# Editing an antibody Fv against the LexA repressor

The target was the LexA repressor from Actinomadura.

Target sequence: MDWAKIIKGRALIRAEVTGASMLPALRPGDRLVVLSGGDVAAGDLVVARRPDDPETVIVKRATFRDGDGWWLESDNQDAPGRRDSWDFGAVPDGRVLGRAVARYRPLRRVGLLRRARR

Starting heavy (HC) and light (LC) chains, each numbered sequentially: VH: EVQLVESGGGLVQPGGSLRLSCAASGFTLSSYIIHWVRQAPGKGLEWVASILLKIGRTYYADSVKGRFTISADTSKNTAYLQMNSLRAEDTAVYYCARDLEYFFTRGTHSFGYWGQGTLVTVSS VL: DIQMTQSPSSLSASVGDRVTITCRASQDDYNFLAWYQQKPGKAPKLLIYSASNLQSGVPSRFSGSRSGTDFTLTISSLQPEDFATYYCQQRSRRGTTWTFGQGTKVEIK

Every structure and binding effect here was computed, and none was measured.

## Trial 1: LC F32->R and LC S50->P

We begin with LC F32->R in CDR-L1 and LC S50->P in CDR-L2, which together were disfavored by the calculation. LC F32 had rested against target Q77, while LC S50 had no lasting contact. The variant could not be placed reliably, so we have no new contacts to inspect. Arginine may have suited that spot poorly, or proline may have strained its loop. The starting design remained the incumbent.

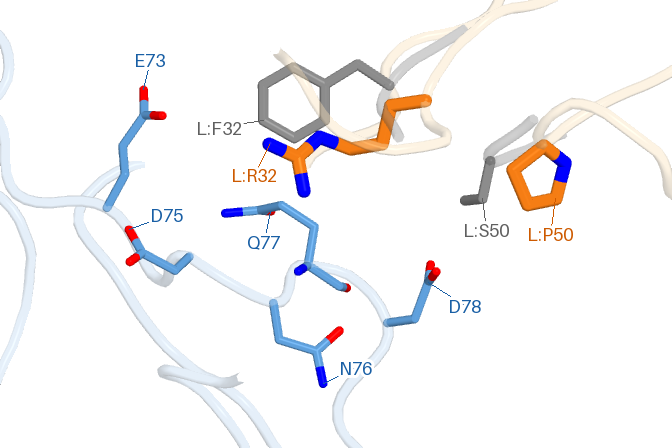
LC F32->R and LC S50->P near target Q77 and D78, with old side chains gray, new ones orange and target residues blue. Each close-up shows one of several predicted models, with close polar atoms joined by dashes; the discussion ignores those that don't recur across predictions.

## Trial 2: HC I55->V, LC Y30->F and LC F32->D

With HC I55->V, LC Y30->F and LC F32->D, predicted affinity was much higher. In CDR-H2, the smaller valine kept isoleucine's contacts with target W71, F88 and G89. In CDR-L1, LC F30 settled against target D75 and A116, where tyrosine had found no steady partner, while LC D32 gave up the contact with target Q77.

Now look at the neighbors. HC R57 reached target W71, HC Y59 met target W86, and LC D29 hydrogen-bonded to the backbone of target R117, although LC R91 left target W86. A better fit at both sites plausibly outweighed the losses, but no single edit can take the credit. All three were carried forward in the new incumbent.

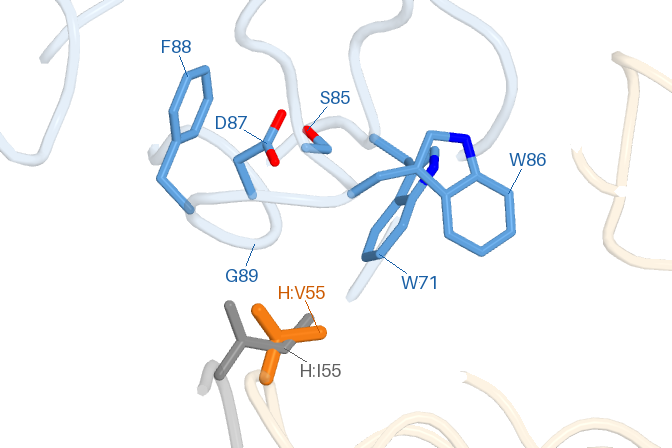
HC I55->V beside target W71, F88 and G89.

## Trial 3: LC Q90->L and LC R94->S

The CDR-L3 pair LC Q90->L and LC R94->S was predicted to diminish binding sharply. LC R94 had lain along target R118 and hydrogen-bonded to its backbone; LC Q90 had no regular partner on the target. No dependable pose emerged. Serine may have been too short to replace arginine, or leucine may have disturbed the loop's support. The incumbent stayed.

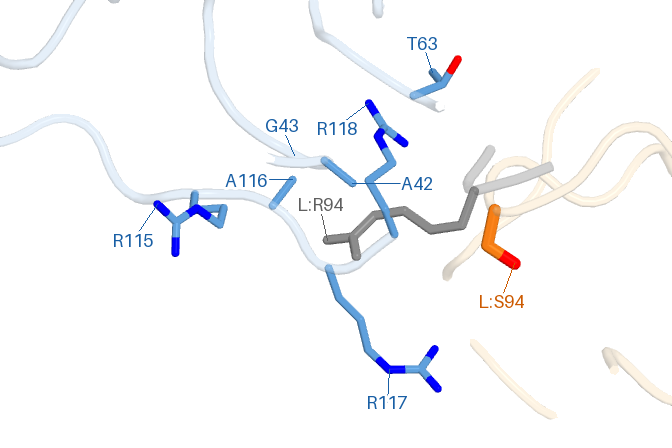
LC R94->S near target A116, R117 and R118.

## Trial 4: HC R106->Q and LC D29->Y

Computed binding went down with HC R106->Q and LC D29->Y. In CDR-H3, HC R106 had formed a salt bridge with target D87 while sitting near the like charge of target R82. Glutamine removed both the attraction and the repulsion, and only grazed target Q77 and R82. LC Y29 leaned on target R117 but lacked aspartate's hydrogen bond to its backbone.

Elsewhere, the HC G107 backbone bonded to target R82 and LC R91 regained target W86, but CDR-H2 lost contacts with target W71 and W86. That was apparently a poor exchange, and neither edit was kept.

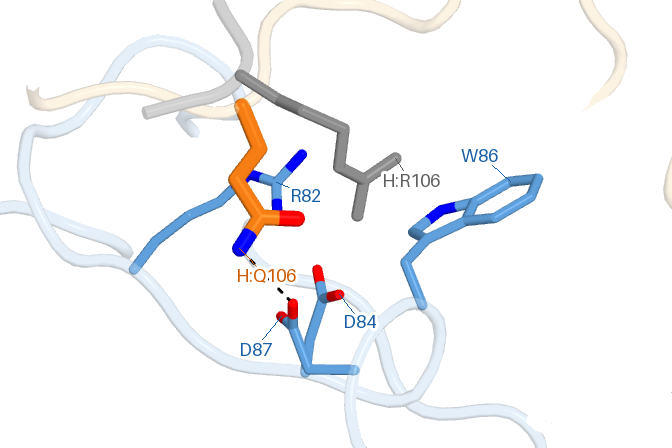
HC R106->Q near target R82 and D87.

## Trial 5: HC Y59->P and HC G107->E

The modelled interaction got much weaker after HC Y59->P and HC G107->E. Proline abandoned tyrosine's contact with target W86. HC G107 had only brushed target Q77 and D78, and its replacement made a backbone hydrogen bond to target R82.

LC R91 gained contact with target W86 and LC T96 with target W71. However, the hydrogen bonds from HC H109 to target W86 and from LC D29 to target R117 disappeared. A poorer fit of the heavy chain around the tryptophan is one reasonable explanation. The incumbent was unchanged.

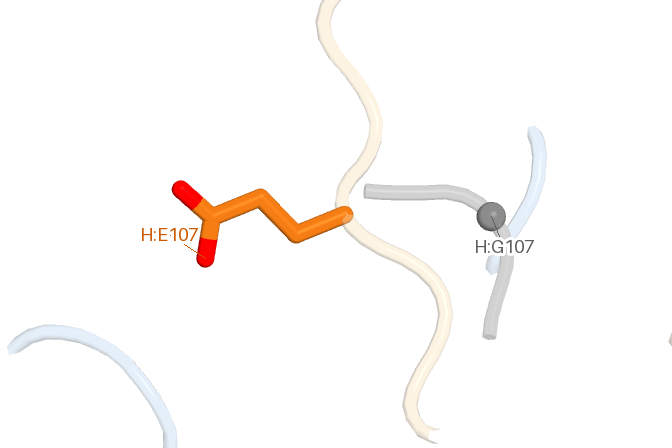
HC G107->E, with the old binder laid onto the new pose and no target residue near enough to draw.

## Trial 6: HC V55->L, LC R91->A and LC G95->L

Next came HC V55->L, LC R91->A and LC G95->L, which the calculation strongly disfavored. HC V55 had nestled against target W71, F88 and G89, LC R91 had formed a salt bridge with target E73, and LC G95 had skimmed target F64.

The new pose was uncertain. Alanine cannot make that salt bridge, and leucine branches differently from valine and isoleucine, so either change could have mattered, as could the added bulk at LC 95. All three were dropped.

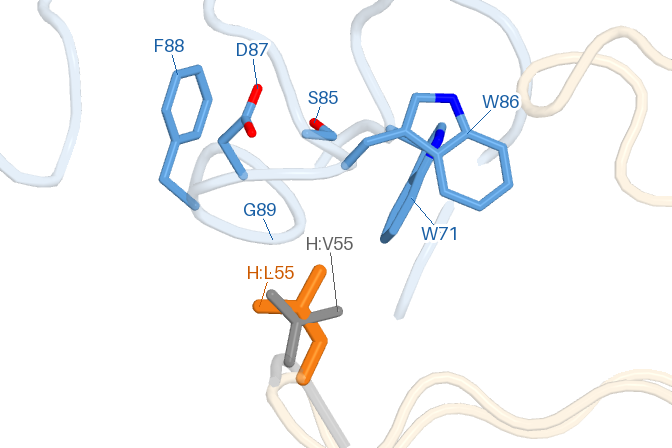
HC V55->L beside target W71, F88 and G89, with the variant laid onto the earlier design's pose.

## Trial 7: HC G107->D and HC H109->Y

Predicted affinity was far lower with HC G107->D and HC H109->Y. HC H109 had hydrogen-bonded to target Q77 and W86 and also lain against the tryptophan, while HC G107 had sat at the fringe of target Q77 and D78.

The model found no convincing arrangement. Tyrosine is longer than histidine and cannot reproduce its hydrogen-bond geometry, and aspartate may have been unwelcome near target D78. We still had the same incumbent.

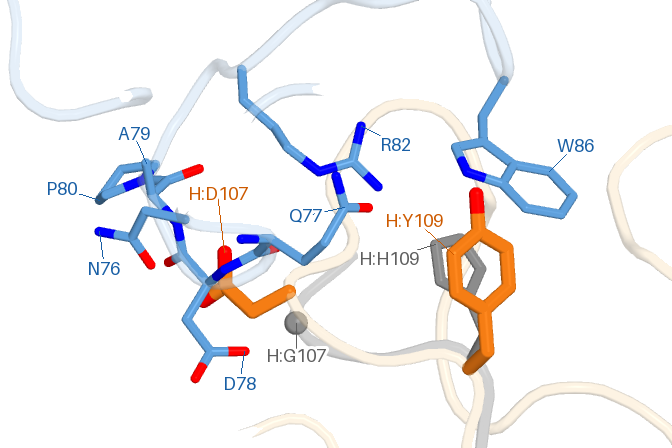
HC H109->Y and HC G107->D near target Q77, D78 and W86, with the variant laid onto the earlier design's pose.

## Trial 8: LC F30->R and LC W98->M

LC F30->R with LC W98->M sent computed binding steeply down. LC F30 had covered target D75 and A116, and LC W98 in CDR-L3 had met target W86. Neither replacement held a contact. Notice that arginine did not pair with target D75, despite the opposite charge.

The binder also shifted, parting HC V55 from target W71, LC D29 from the backbone of target R117, and LC R93 from its salt bridge with target E73. The two rings may have helped set the binder's orientation, and the incumbent retained both.

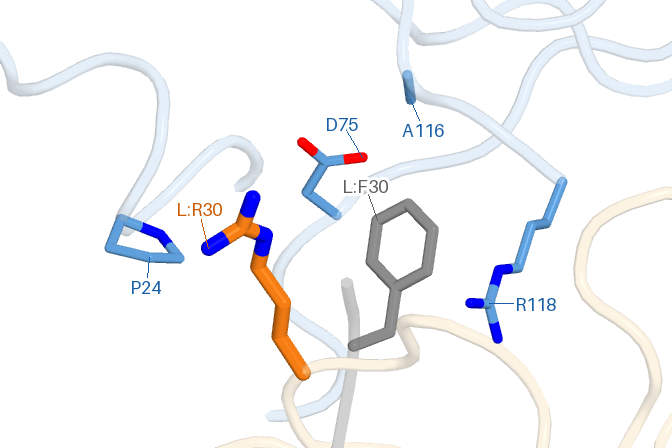
LC F30->R near target D75, A116 and R118.

## Trial 9: HC G107->Y, LC F30->Y and LC G95->W

Together, HC G107->Y, LC F30->Y and LC G95->W were predicted to diminish binding greatly, and the pose was unresolved. Large rings replaced glycines that had lain just within reach of target Q77 and D78 on one side and target F64 on the other, so crowding is plausible. LC 30 also returned to tyrosine, which in the starting design had lacked phenylalanine's contacts with target D75 and A116. None of these edits went forward.

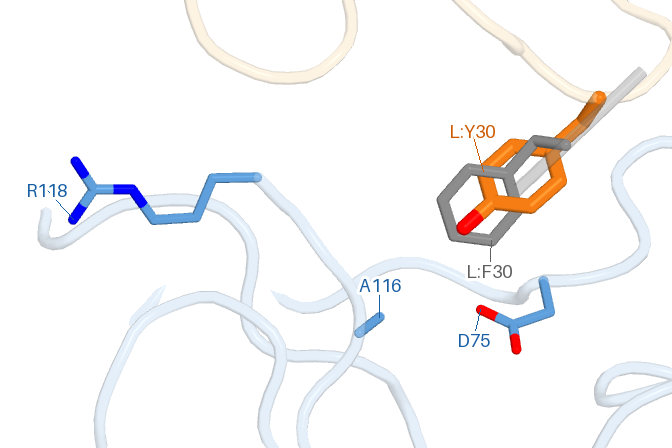
LC F30->Y near target D75, A116 and R118.

## Trial 10: HC F104->Y, LC R93->L and LC G95->D

The calculation heavily disfavored HC F104->Y, LC R93->L and LC G95->D. HC F104 had rested on target R83 and shared a backbone hydrogen bond with target G81, and LC G95 had only slight contact with target F64. LC R93 had bridged to target E73 and hydrogen-bonded to the backbone of target S74 and D75.

Leucine's side chain can make none of those polar interactions, which makes it a natural suspect. With three edits and no trustworthy pose, that remained an inference. The incumbent held.

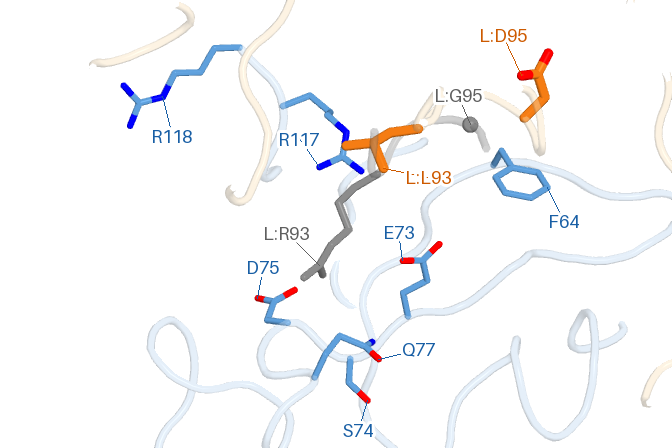
LC R93->L and LC G95->D near target F64, E73, S74 and D75.

## Trial 11: HC I33->F and LC G95->P

For HC I33->F and LC G95->P, the modelled interaction was much weaker. HC I33, in CDR-H1, had sat against target W86, and LC G95 at the edge of target F64. The variant had no well-defined placement. Phenylalanine may have crowded the tryptophan, or proline may have forced an unsuitable bend in CDR-L3. Both edits were set aside.

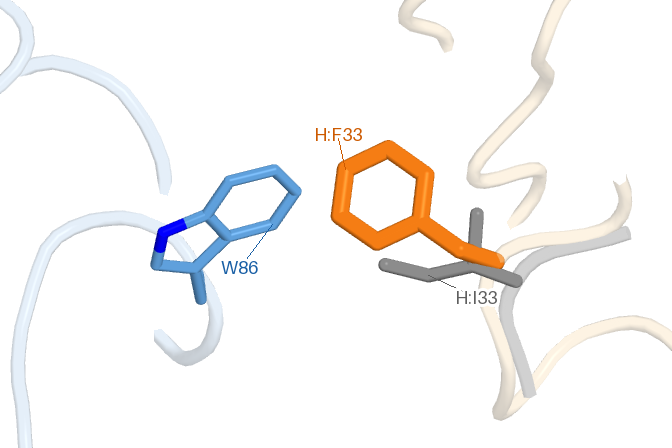
HC I33->F beside target W86, with the variant laid onto the earlier design's pose.

## Trial 12: HC Y59->M and HC F103->M

HC Y59->M and HC F103->M were predicted to boost binding. HC M59 preserved the contact with target W86 that proline had lost in trial 5, so that contact did not require a ring. HC F103 had lightly touched target W86 and D87, and HC M103 had no consistent partner in this model.

Flexible methionine may have fitted the tryptophan more comfortably, but the contacts alone do not explain the gain. This variant became the incumbent.

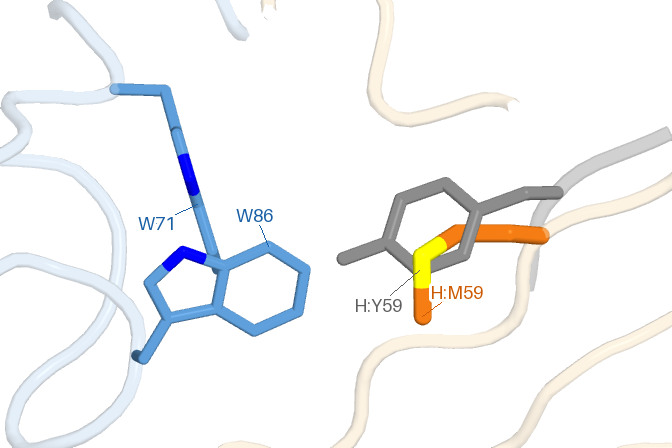
HC Y59->M beside target W71 and W86.

## Trial 13: HC T108->S, LC D28->Y and LC G95->D

Computed binding went up with HC T108->S, LC D28->Y and LC G95->D. HC S108 stayed marginal to target Q77 and D78, as did LC D95 to target F64. LC Y28 kept contact with target R118 but gave up aspartate's salt bridge. Nearby, LC D29 added a backbone-to-backbone hydrogen bond with target R117, while LC R94 came close to the like charge of target R118.

An aromatic ring can sit well along an arginine, so the target's tail may have been better seated. Notice also that LC G95->D had appeared in trial 10; evidently it could be tolerated with different companions. All three edits joined the incumbent.

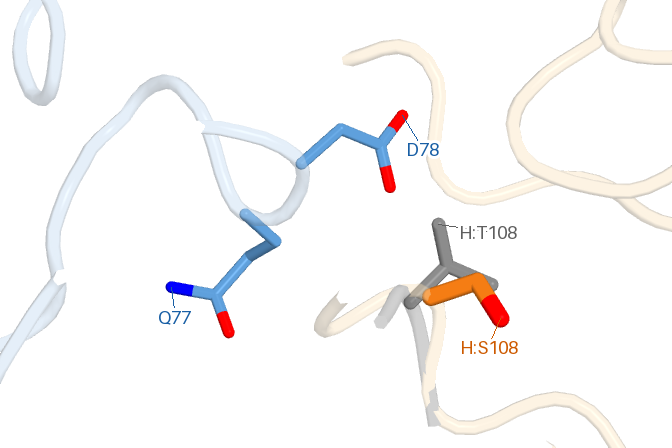
HC T108->S near target Q77 and D78.

## Trial 14: LC R91->T and LC R93->S

Predicted affinity was much lower with LC R91->T and LC R93->S. Both arginines had formed salt bridges with target E73, and LC R93 had also bonded to the backbone of target S74 and D75 and lain against target R118. No reliable complex was predicted. Short hydroxyl side chains probably lacked the necessary reach and charge, and the incumbent stood.

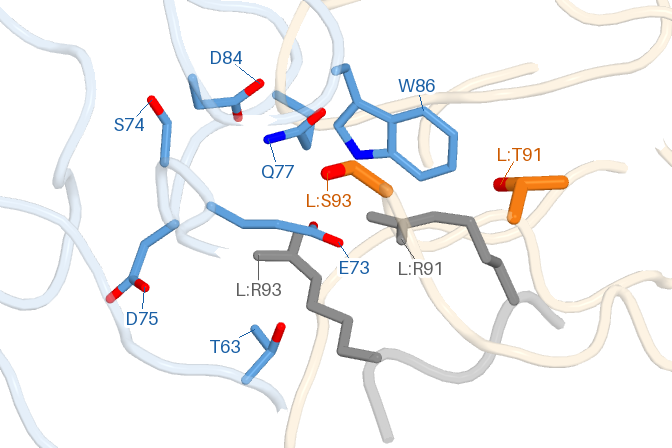
LC R93->S and LC R91->T near target E73, S74 and D75, with the variant laid onto the earlier design's pose.

## Trial 15: LC R91->T and LC R93->L

Pairing LC R91->T with LC R93->L made the modelled interaction far weaker, again without a settled pose. Leucine offered more nonpolar surface than serine, but target E73 was still deprived of both its arginine partners. The shared outcome suggested that charge and hydrogen bonding mattered here, without telling us which arginine mattered more. Neither edit was adopted.

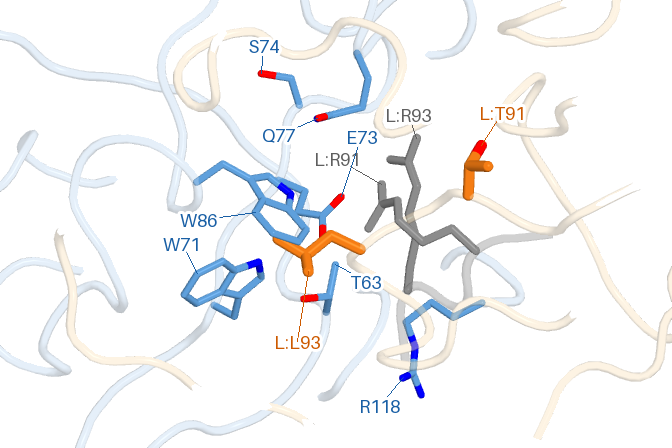
LC R93->L and LC R91->T near target E73, S74 and R118, with the variant laid onto the earlier design's pose.

## The final design

The best design came from trial 13, with a confidently modelled interface and much higher predicted affinity than the start. It carried HC I55->V, Y59->M, F103->M and T108->S, along with LC D28->Y, Y30->F, F32->D and G95->D.

Final sequence: VH: EVQLVESGGGLVQPGGSLRLSCAASGFTLSSYIIHWVRQAPGKGLEWVASILLKVGRTMYADSVKGRFTISADTSKNTAYLQMNSLRAEDTAVYYCARDLEYMFTRGSHSFGYWGQGTLVTVSS VL: DIQMTQSPSSLSASVGDRVTITCRASQYDFNDLAWYQQKPGKAPKLLIYSASNLQSGVPSRFSGSRSGTDFTLTISSLQPEDFATYYCQQRSRRDTTWTFGQGTKVEIK

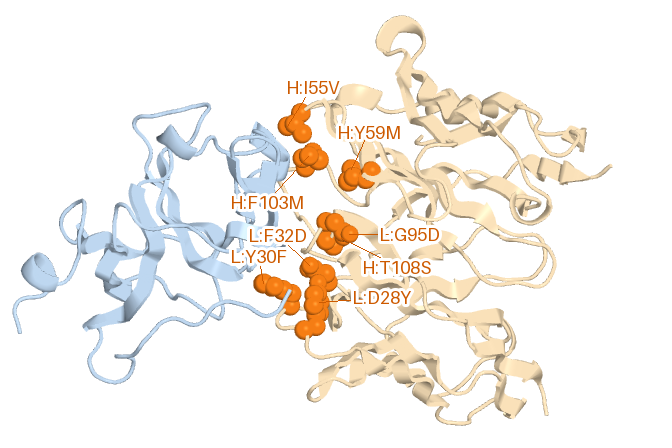
The whole final complex, with the target pale blue, the binder pale orange and side chains that differ from the start as orange spheres.

## What this target wants from a binder

So what should you take away? Every trial combined edits, so the evidence for any one position is indirect.

First, the predictions favored surrounding target W86 with moderately sized nonpolar groups from HC I33, L52 and M59 and LC T96, with HC H109 supplying hydrogen bonds to it and to target Q77. Beside it, a compact branched side chain at HC 55 suited target W71, F88 and G89.

Second, they favored long, positive side chains facing the target's acids: LC R91 and R93 at target E73, HC R57 at target D66, and HC K54 at target D87. Small polar groups, LC S50 and N53, met target D78.

Third, they favored holding the target's tail, A116 to R118, with aromatic rings at LC 28 and 30 and backbone-directed hydrogen bonds from LC D29 and R94.

The calculation disfavored combinations that removed the arginines facing target E73, enlarged HC I33 or H109, replaced LC F30 or W98, introduced proline, or put bulky or acidic residues at HC 107. At LC 95, aspartate was tolerated, while bulky residues appeared only in variants with much lower predicted affinity.